Researcher: The target is a bacterial S23 ribosomal protein, and the site is a patch on its helices. The binder is a nanobody.

Target sequence: MANFKELLVWQKSIDFVTEIYRITGSFPKDEMYGLVSQIRRASVSIPSNIAEGNSRRSKLDYLQFLKIARGSCAEVETQLIISKNLNYLNEENYKKLNEHIIEISKMLNGLINSLQ

Starting nanobody: QVQLQESGGGLVQAGGSLRLSCAASGRSISRYNLGWYRQAPGKEREFVATISSLGITYYADSVKGRFTISRDNAKNTVYLQMNSLKPEDTAVYYCAAKRSPVGYREIPDGAAAYWGQGTQVTVSS

A model of the two together, with the target as the first chain:
């Protein structure tokens, strides 16, 4: 794997992060150092760990970073539920973001399984 | 290049509904953020609604709950369903498209927005 930027899961993760930053910009300012900070950190972690794992020469290292990225998907999914329950996200946007994070998680699972 | 053409405007009584359509040509809209803006006489153009390439919607406070933006990538079209119309909604409505940012293989183009010609919506009391 010569370049992580050619990975579809990485590309989709970048698009997802971009949207997380846009939509959390409308969250209450009181959340800037709370939920906003947390979900942005978790979402950025997904493509970051994919890229770092892909850049390593060890299959074991690659697998470890991919599992970290998958864990961040679960963290984001949880934080999206919290955001919906607090009425920071409407139902329609929540469902779309949730579909995207689940898609990314499934792609990571497939990649992880192919390496084991 | 993307060309945009609005349709569906017209005259409607307060409380009524209209559905605006914006047909795109030249390129698929699947990688574009799409939106509706409006301009009343003597006022600056204002944001109404956008829908991202991921399908996430954003609305101006003045139209939340009354307007719905949607997209149909197969038909290369974006829609604005306008319900419970008020005289204050009277304006020329413009469709806009901007290439969404992507992580890889993004075409560098300065991210310029493309605009339609506008369609008049008039809400009478």
């Amino acid at each position: 794997m010569a370049n992580f930027k050619e990975l579809l899961v990485w590309q989709k993760s970048i698009d997802f992060v971009t949207e997380i930053y846009r939509i959390t910009g409308s969250f209450p300012k009181d959340e800037m150092y709370g939920l906003v900070s947390q979900i942005r950190r978790a979402s950025v972690s997904i493509p970051s760990n994919i890229a770092e794992g892909n850049s390593r020469r060890s299959k074991l290292d690659y697998l470890q970073f991919l599992k970290i990225a998958r864990g961040s998907c679960a963290e984001v999914e949880t934080q999206l539920i919290i955001s919906k329950n607090l009425n920071y996200l409407n139902e329609e946007n929540y469902k779309k973001l949730n579909e995207h994070i689940i898609e990314i998680s499934k792609m990571l699972n497939g990649l992880i399984n192919s390496l084991q | 290049q993307v060309q945009l053409q609005e349709s569906g405007g017209g005259l409607v009584q307060a409380g009524g509904s209209l559905r605006l359509s914006c047909a795109a040509s030249g390129r698929s809209i699947s990688r574009y953020n799409l939106g509706w803006y409006r301009q009343a006489p003597g006022k600056e153009r204002e944001f109404v609604a956008t829908i991202s390439s991921l399908g996430i919607t954003y609305y101006a406070d003045s139209v939340k709950g009354r307007f719905t933006i949607s997209r149909d990538n197969a038909k290369n079209t974006v829609y604005l369903q306008m319900n419970s119309l008020k005289p204050e909604d009277t304006a020329v409505y413009y469709c806009a498209a901007k290439r969404s940012p992507v992580g890889y293989r993004e075409i560098p183009d300065g991210a310029a927005a493309y605009w339609g010609q506008g369609t008049q919506v008039t809400v009478s009391s």

How do the two meet?

Modeller: All structures and binding effects here come from computed models of the interface, not from measurements. Numbering is sequential along each chain, with no antibody scheme. The binder's CDR2 loop lies against target Glu19, Arg22, Ile23, Asn93, Lys96, Leu97 and His100. Each trial is compared with the baseline, the best design so far.

Researcher: Does the N33D variant bind less well than the starting design?

Modeller: No, it is predicted to bind better. In CDR1, Asn33 only grazes target Arg22, whereas Asp33 forms a salt bridge with it. The gain probably comes from placing a negative charge beside the arginine without adding bulk. This becomes the baseline.

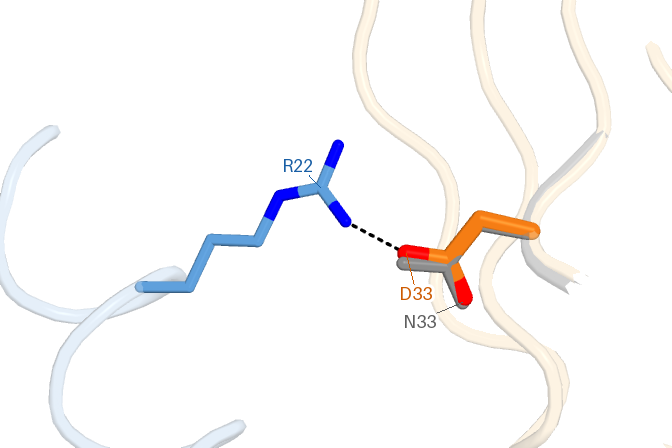
N33D beside target Arg22, with the old side chain in gray, the new one in orange and the target's residues in blue. The close-ups each come from a single predicted structure, whose polar contacts are dashed; the text counts only contacts that most of the models share.

Researcher: Is D33S+P101F an improvement or a regression?

Modeller: A large predicted regression. In the baseline, binder Asp33 pairs with target Arg22, and Pro101 in CDR3 rests on target Thr18. Serine removes the charge and phenylalanine needs more room than proline. Either could matter, but the variant has no reliable pose to inspect.

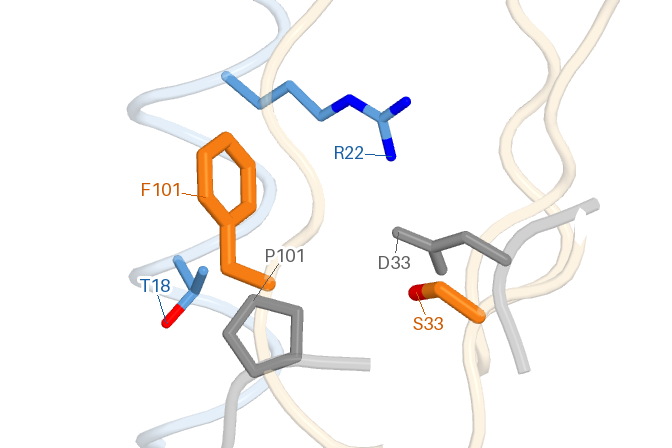
D33S+P101F with target Thr18 and Arg22.

Researcher: Suppose G55Y+G103D were present. Would the nanobody be a poorer binder?

Modeller: No, a better one in the model. Gly55 in CDR2 hardly reaches target Asn93 and Lys96, while Tyr55 packs against Lys96, whose long hydrocarbon stem can suit a ring. In CDR3, Gly103 brushes target Trp10 and Ile14, and Asp103 makes no lasting contact. The pose also shifts, and binder Tyr104 gains packing against target Arg22. The added packing may explain the gain, though neither swap is isolated. Both carry forward.

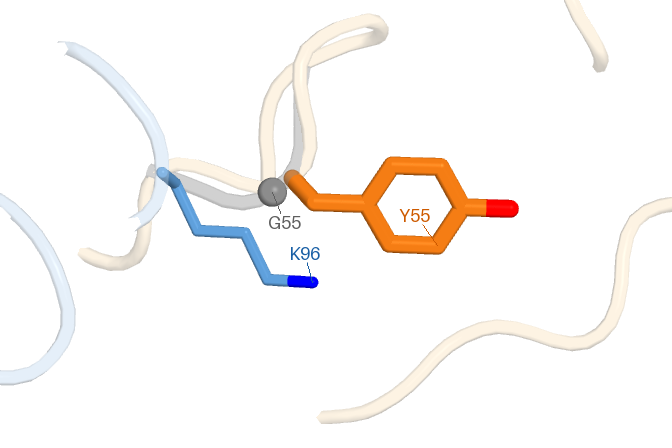
G55Y with target Lys96.

Researcher: Describe the change in affinity from I56L.

Modeller: Predicted affinity falls. In CDR2, Ile56 and Leu56 both sit against target Glu19, Asn93, Lys96 and Leu97, so the contacts don't explain it. Perhaps isoleucine, which branches nearer the backbone, fits the space better. Ile56 stays.

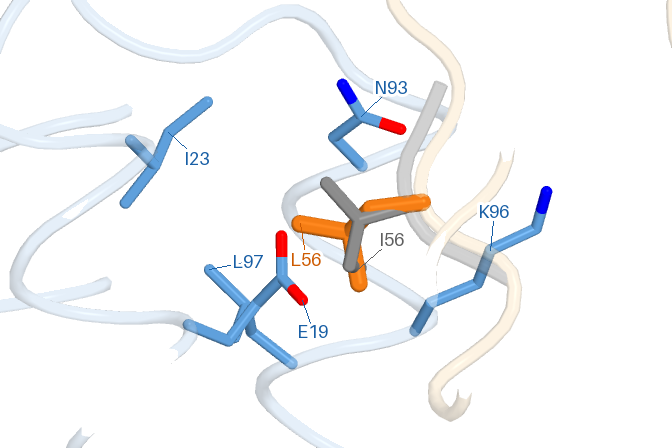
I56L among target Glu19, Ile23, Asn93, Lys96 and Leu97.

Researcher: If I dropped K98H+S100G+P101G from the panel, would I miss a better binder?

Modeller: Yes, keep it; it is predicted to bind better. All three swaps are in CDR3, where neither Lys98 nor His98 holds a steady contact. Binder Ser100 has none either, but Gly100 makes a backbone hydrogen bond to target Arg22. Binder Gly101 keeps the proline's backbone bond to that arginine while giving up its packing. Glycine's flexibility may let the loop turn its backbone toward the arginine. All three join the baseline.

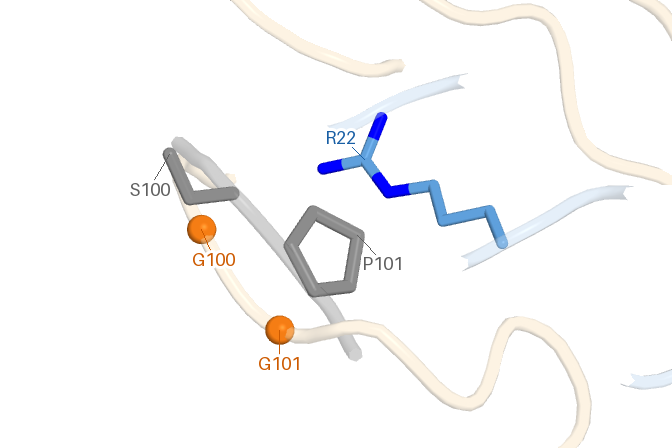
S100G+P101G with target Arg22.

Researcher: State whether I56N+G101D+V102E is favourable or unfavourable for binding.

Modeller: Strongly unfavourable, by prediction, and no trustworthy pose emerges. Asparagine puts a polar group where binder Ile56 packs against target Leu97 and its neighbours. In CDR3, aspartate restricts Gly101, which bonds to target Arg22, and glutamate brings charge where Val102 leans on target Tyr21. This trial can't separate those effects.

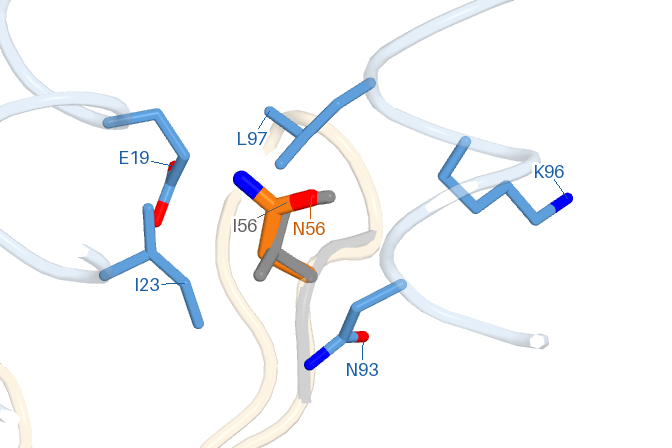
I56N laid onto the earlier design's pose, near target Glu19, Asn93, Lys96 and Leu97.

Researcher: Does I56R bind less well than the baseline?

Modeller: Yes, far less well in the prediction. Binder Ile56 nestles among target Glu19, Asn93, Lys96 and Leu97, while the arginine variant can't be placed with confidence. Although target Glu19 offers an opposite charge, arginine is probably too long and polar for this spot, and target Lys96 may repel it.

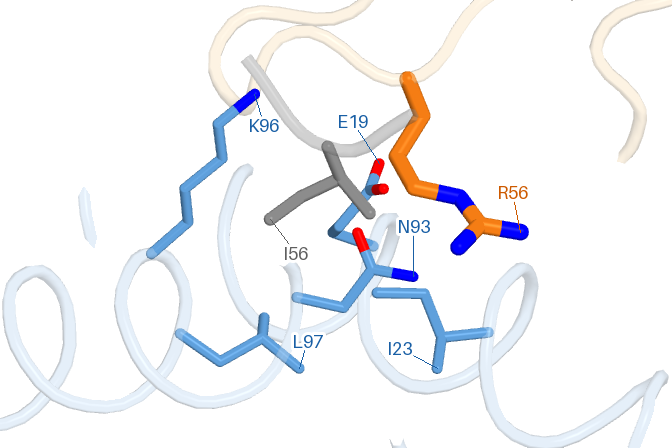
I56R with target Glu19, Ile23, Asn93, Lys96 and Leu97.

Researcher: In binding terms, is V102F+D109E an improvement or a regression?

Modeller: A severe computed regression. In CDR3, Val102 packs against target Tyr21, but Phe102 loses that contact and merely skims target Arg22. Binder position 109 has no steady contact as either acid. That suggests the ring fits poorly where valine does, although an indirect effect of D109E remains possible.

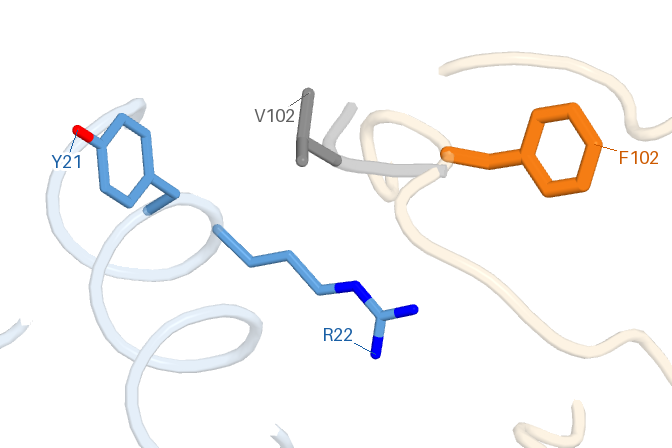
V102F with target Tyr21 and Arg22.

Researcher: Suppose the nanobody carried T57H+Y58S+R105K. Would it be a poorer binder?

Modeller: Yes, it is expected to be much poorer. In the baseline's CDR2, Thr57 hydrogen-bonds to target Asn93 through backbone and side chain, and Tyr58 bonds to target Glu19 while lying against target Arg22 and Ile23. Arg105 in CDR3 only grazes target Gly25. The variant has no dependable pose. Serine lacks tyrosine's reach and histidine differs from threonine in shape, so I suspect the CDR2 swaps.

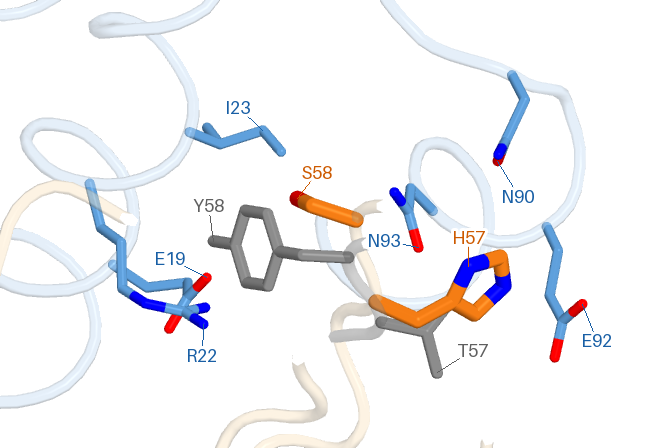
T57H+Y58S with target residues including Glu19, Arg22, Ile23 and Asn93.

Researcher: What happens to affinity with D33P+S52R?

Modeller: Predicted affinity falls steeply, and the pose becomes uncertain. Proline can't make binder Asp33's salt bridge to target Arg22, and it constrains the backbone. Ser52 in CDR2 hydrogen-bonds to target Glu19 at close range, where arginine may be too large despite its complementary charge. Either swap could be responsible.

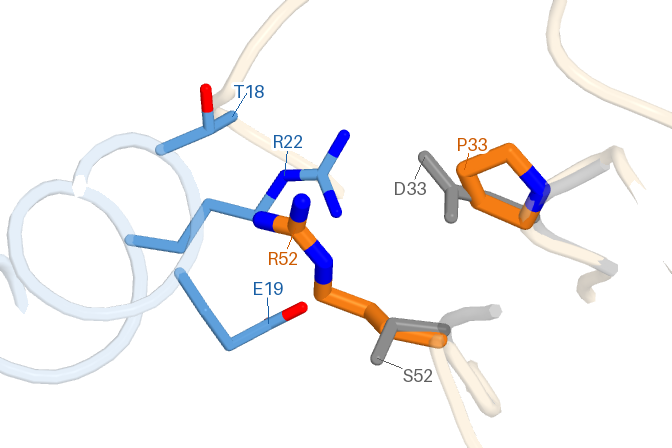
D33P+S52R laid onto the earlier design's pose, with target Thr18, Glu19 and Arg22.

Researcher: Would dropping L54F+Y58A+G101L mean missing a better binder?

Modeller: No, drop it; modelled binding declines sharply. Leu54 in CDR2 rests against target Asp15, Glu19 and His100, with a backbone hydrogen bond to that histidine. Phenylalanine might crowd them. Alanine removes binder Tyr58's ring and hydroxyl, and leucine may hinder the approach of binder position 101 to target Arg22. Without a credible pose, these remain inferences.

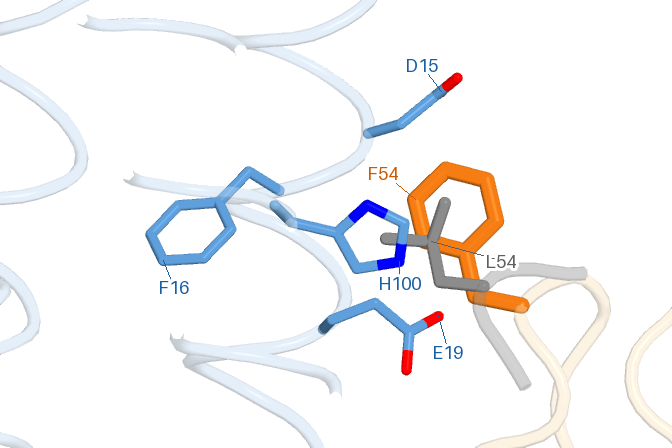
L54F with target Asp15, Phe16, Glu19 and His100.

Researcher: Is G100S favourable or unfavourable?

Modeller: Unfavourable in the prediction. Binder Gly100 has a backbone hydrogen bond to target Arg22, whereas the restored serine only brushes target Thr18 and Arg22. Neighbouring Gly101 in the binder loses its bond to the arginine too. This isolates one of the earlier CDR3 swaps and suggests that Gly100 permits a loop shape serving both bonds.

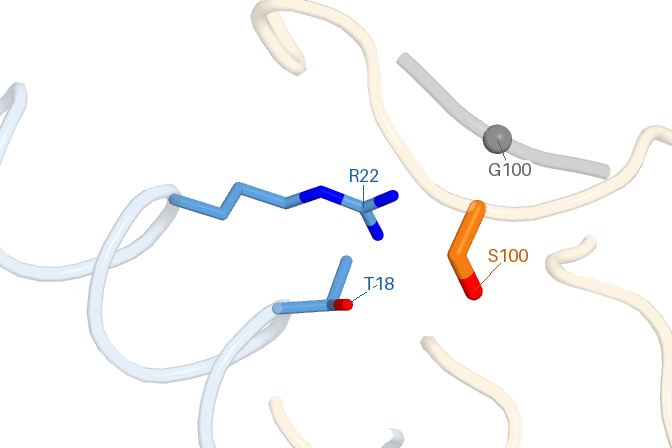
G100S with target Thr18 and Arg22.

Researcher: Does I56K+V102E+Y104D bind less well than the baseline?

Modeller: Yes, its computed binding is far weaker. Each swap puts a charge at a packing position: binder Ile56 by target Leu97, binder Val102 on target Tyr21, and binder Tyr104, which in this baseline lies on target Ser26. No convincing pose is found. The cost of taking charged groups out of water could apply at any of them.

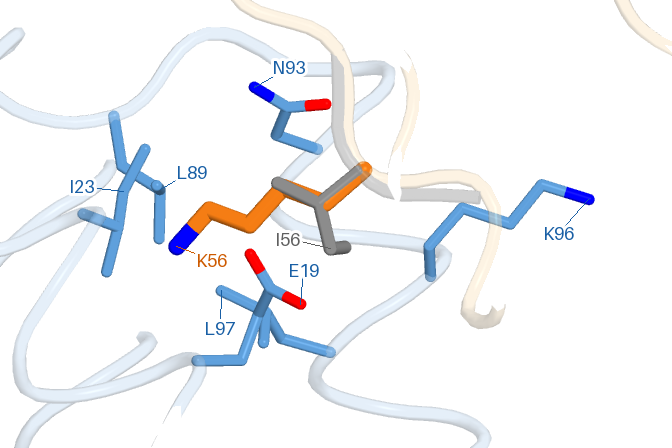
I56K from the combined variant, laid onto the earlier design's pose near target Glu19, Leu89, Asn93, Lys96 and Leu97.

Researcher: Is I56K alone an improvement or a regression?

Modeller: A large regression in the model, again with no settled pose. Replacing binder Ile56 with lysine is therefore damaging even without the CDR3 swaps. As with arginine, a flexible positive side chain beside target Lys96 and Leu97 seems a poor substitute for compact hydrophobic packing.

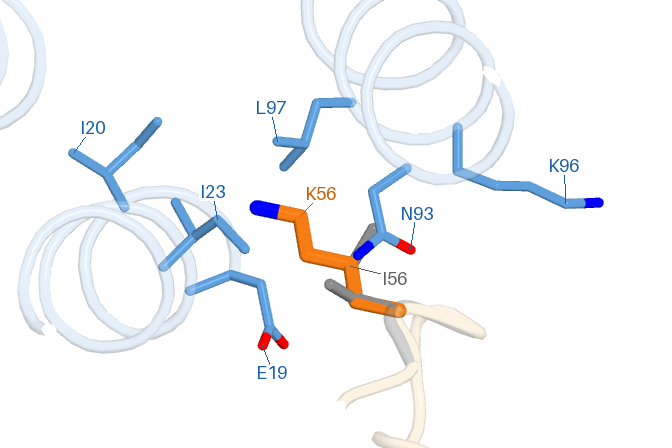
I56K laid onto the earlier design's pose, near target Glu19, Ile20, Asn93, Lys96 and Leu97.

Researcher: Suppose S52F+Y55H were present. Would binding be poorer?

Modeller: Yes, predicted binding is much poorer, and the model can't place the variant reliably. Phenylalanine adds bulk and removes the hydroxyl with which binder Ser52 can bond to target Glu19. Histidine offers target Lys96 a smaller, more polar ring than binder Tyr55 does. Their separate costs are unknown.

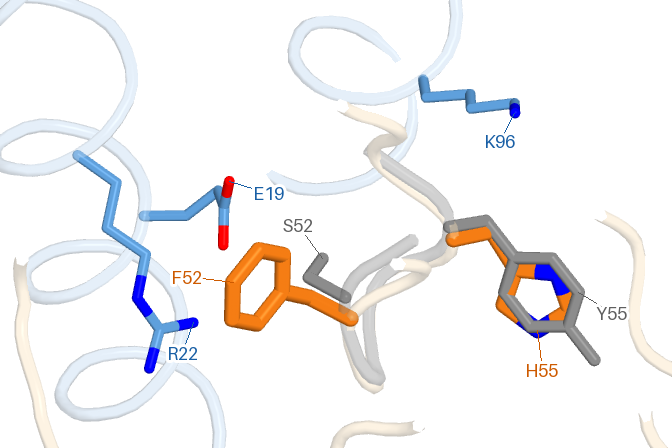
S52F+Y55H with target Glu19, Arg22 and Lys96.

Researcher: Describe the change in affinity from T57Q+Y58F+R105N.

Modeller: Predicted affinity drops a long way. Phenylalanine keeps binder Tyr58's ring but lacks the hydroxyl for target Glu19, and glutamine may be too long to copy binder Thr57's side-chain bond to target Asn93. Binder Arg105 has little contact to lose. The hydrogen bonds may be what matters, but no clear pose or single swap confirms it.

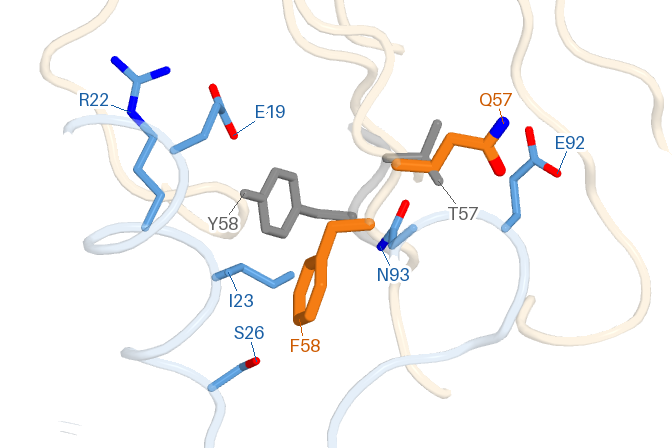
T57Q+Y58F with target residues including Glu19, Arg22, Ile23 and Asn93.

Researcher: If I left out L54I+I56N+G101Q, would I miss a better binder?

Modeller: No, leave it out; expected binding is far weaker, with the pose unresolved. Isoleucine changes the branching where binder Leu54 meets target His100, asparagine replaces binder Ile56's hydrophobic surface, and glutamine limits the freedom of binder Gly101 beside target Arg22. Any of these could contribute.

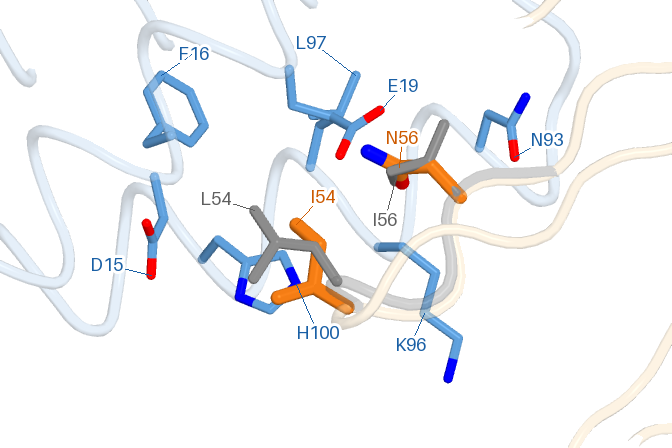
L54I+I56N laid onto the earlier design's pose, with target residues including Asp15, Glu19, Leu97 and His100.

Researcher: Which design is best overall?

Modeller: The one carrying N33D+G55Y+K98H+S100G+P101G+G103D. It is predicted to bind far better than the start, with moderate confidence in its modelled interface.

Final sequence: QVQLQESGGGLVQAGGSLRLSCAASGRSISRYDLGWYRQAPGKEREFVATISSLYITYYADSVKGRFTISRDNAKNTVYLQMNSLKPEDTAVYYCAAHRGGVDYREIPDGAAAYWGQGTQVTVSS

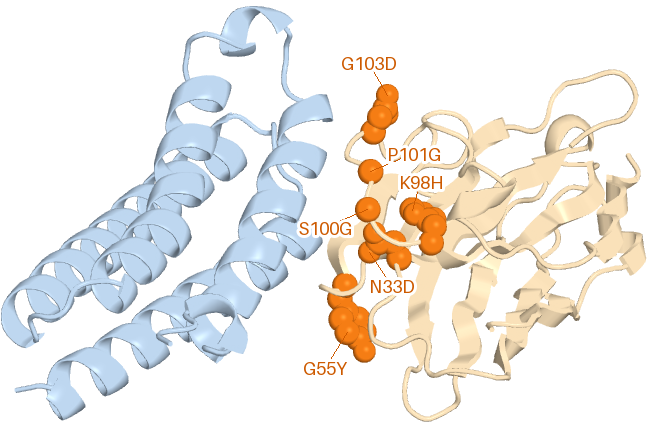
The whole final complex, with the target in pale blue, the binder in pale orange and side chains that differ from the start as orange spheres.

Researcher: What does this target want from a binder?

Modeller: The predictions favour surrounding target Arg22 with an acid at binder position 33 and backbone hydrogen bonds from glycines at 100 and 101. They also favour isoleucine at binder position 56, against target Glu19, Asn93, Lys96 and Leu97. Single swaps support the binder's Asp33, Ile56 and Gly100.

The rest of the evidence comes from contacts and combined swaps. In CDR2, it favours small, polar Ser52 and hydroxyl-bearing Tyr58 for target Glu19, Leu54 against target His100, Tyr55's ring on target Lys96, and Thr57 bonding to target Asn93. In CDR3, it favours compact Val102 on target Tyr21 and Tyr104 on target Ser26.

The predictions argue against positive charge at binder position 56, where even leucine costs something. More tentatively, they disfavour bulk at binder positions 52 and 101, a ring or an acid at 102, and trimming Tyr58.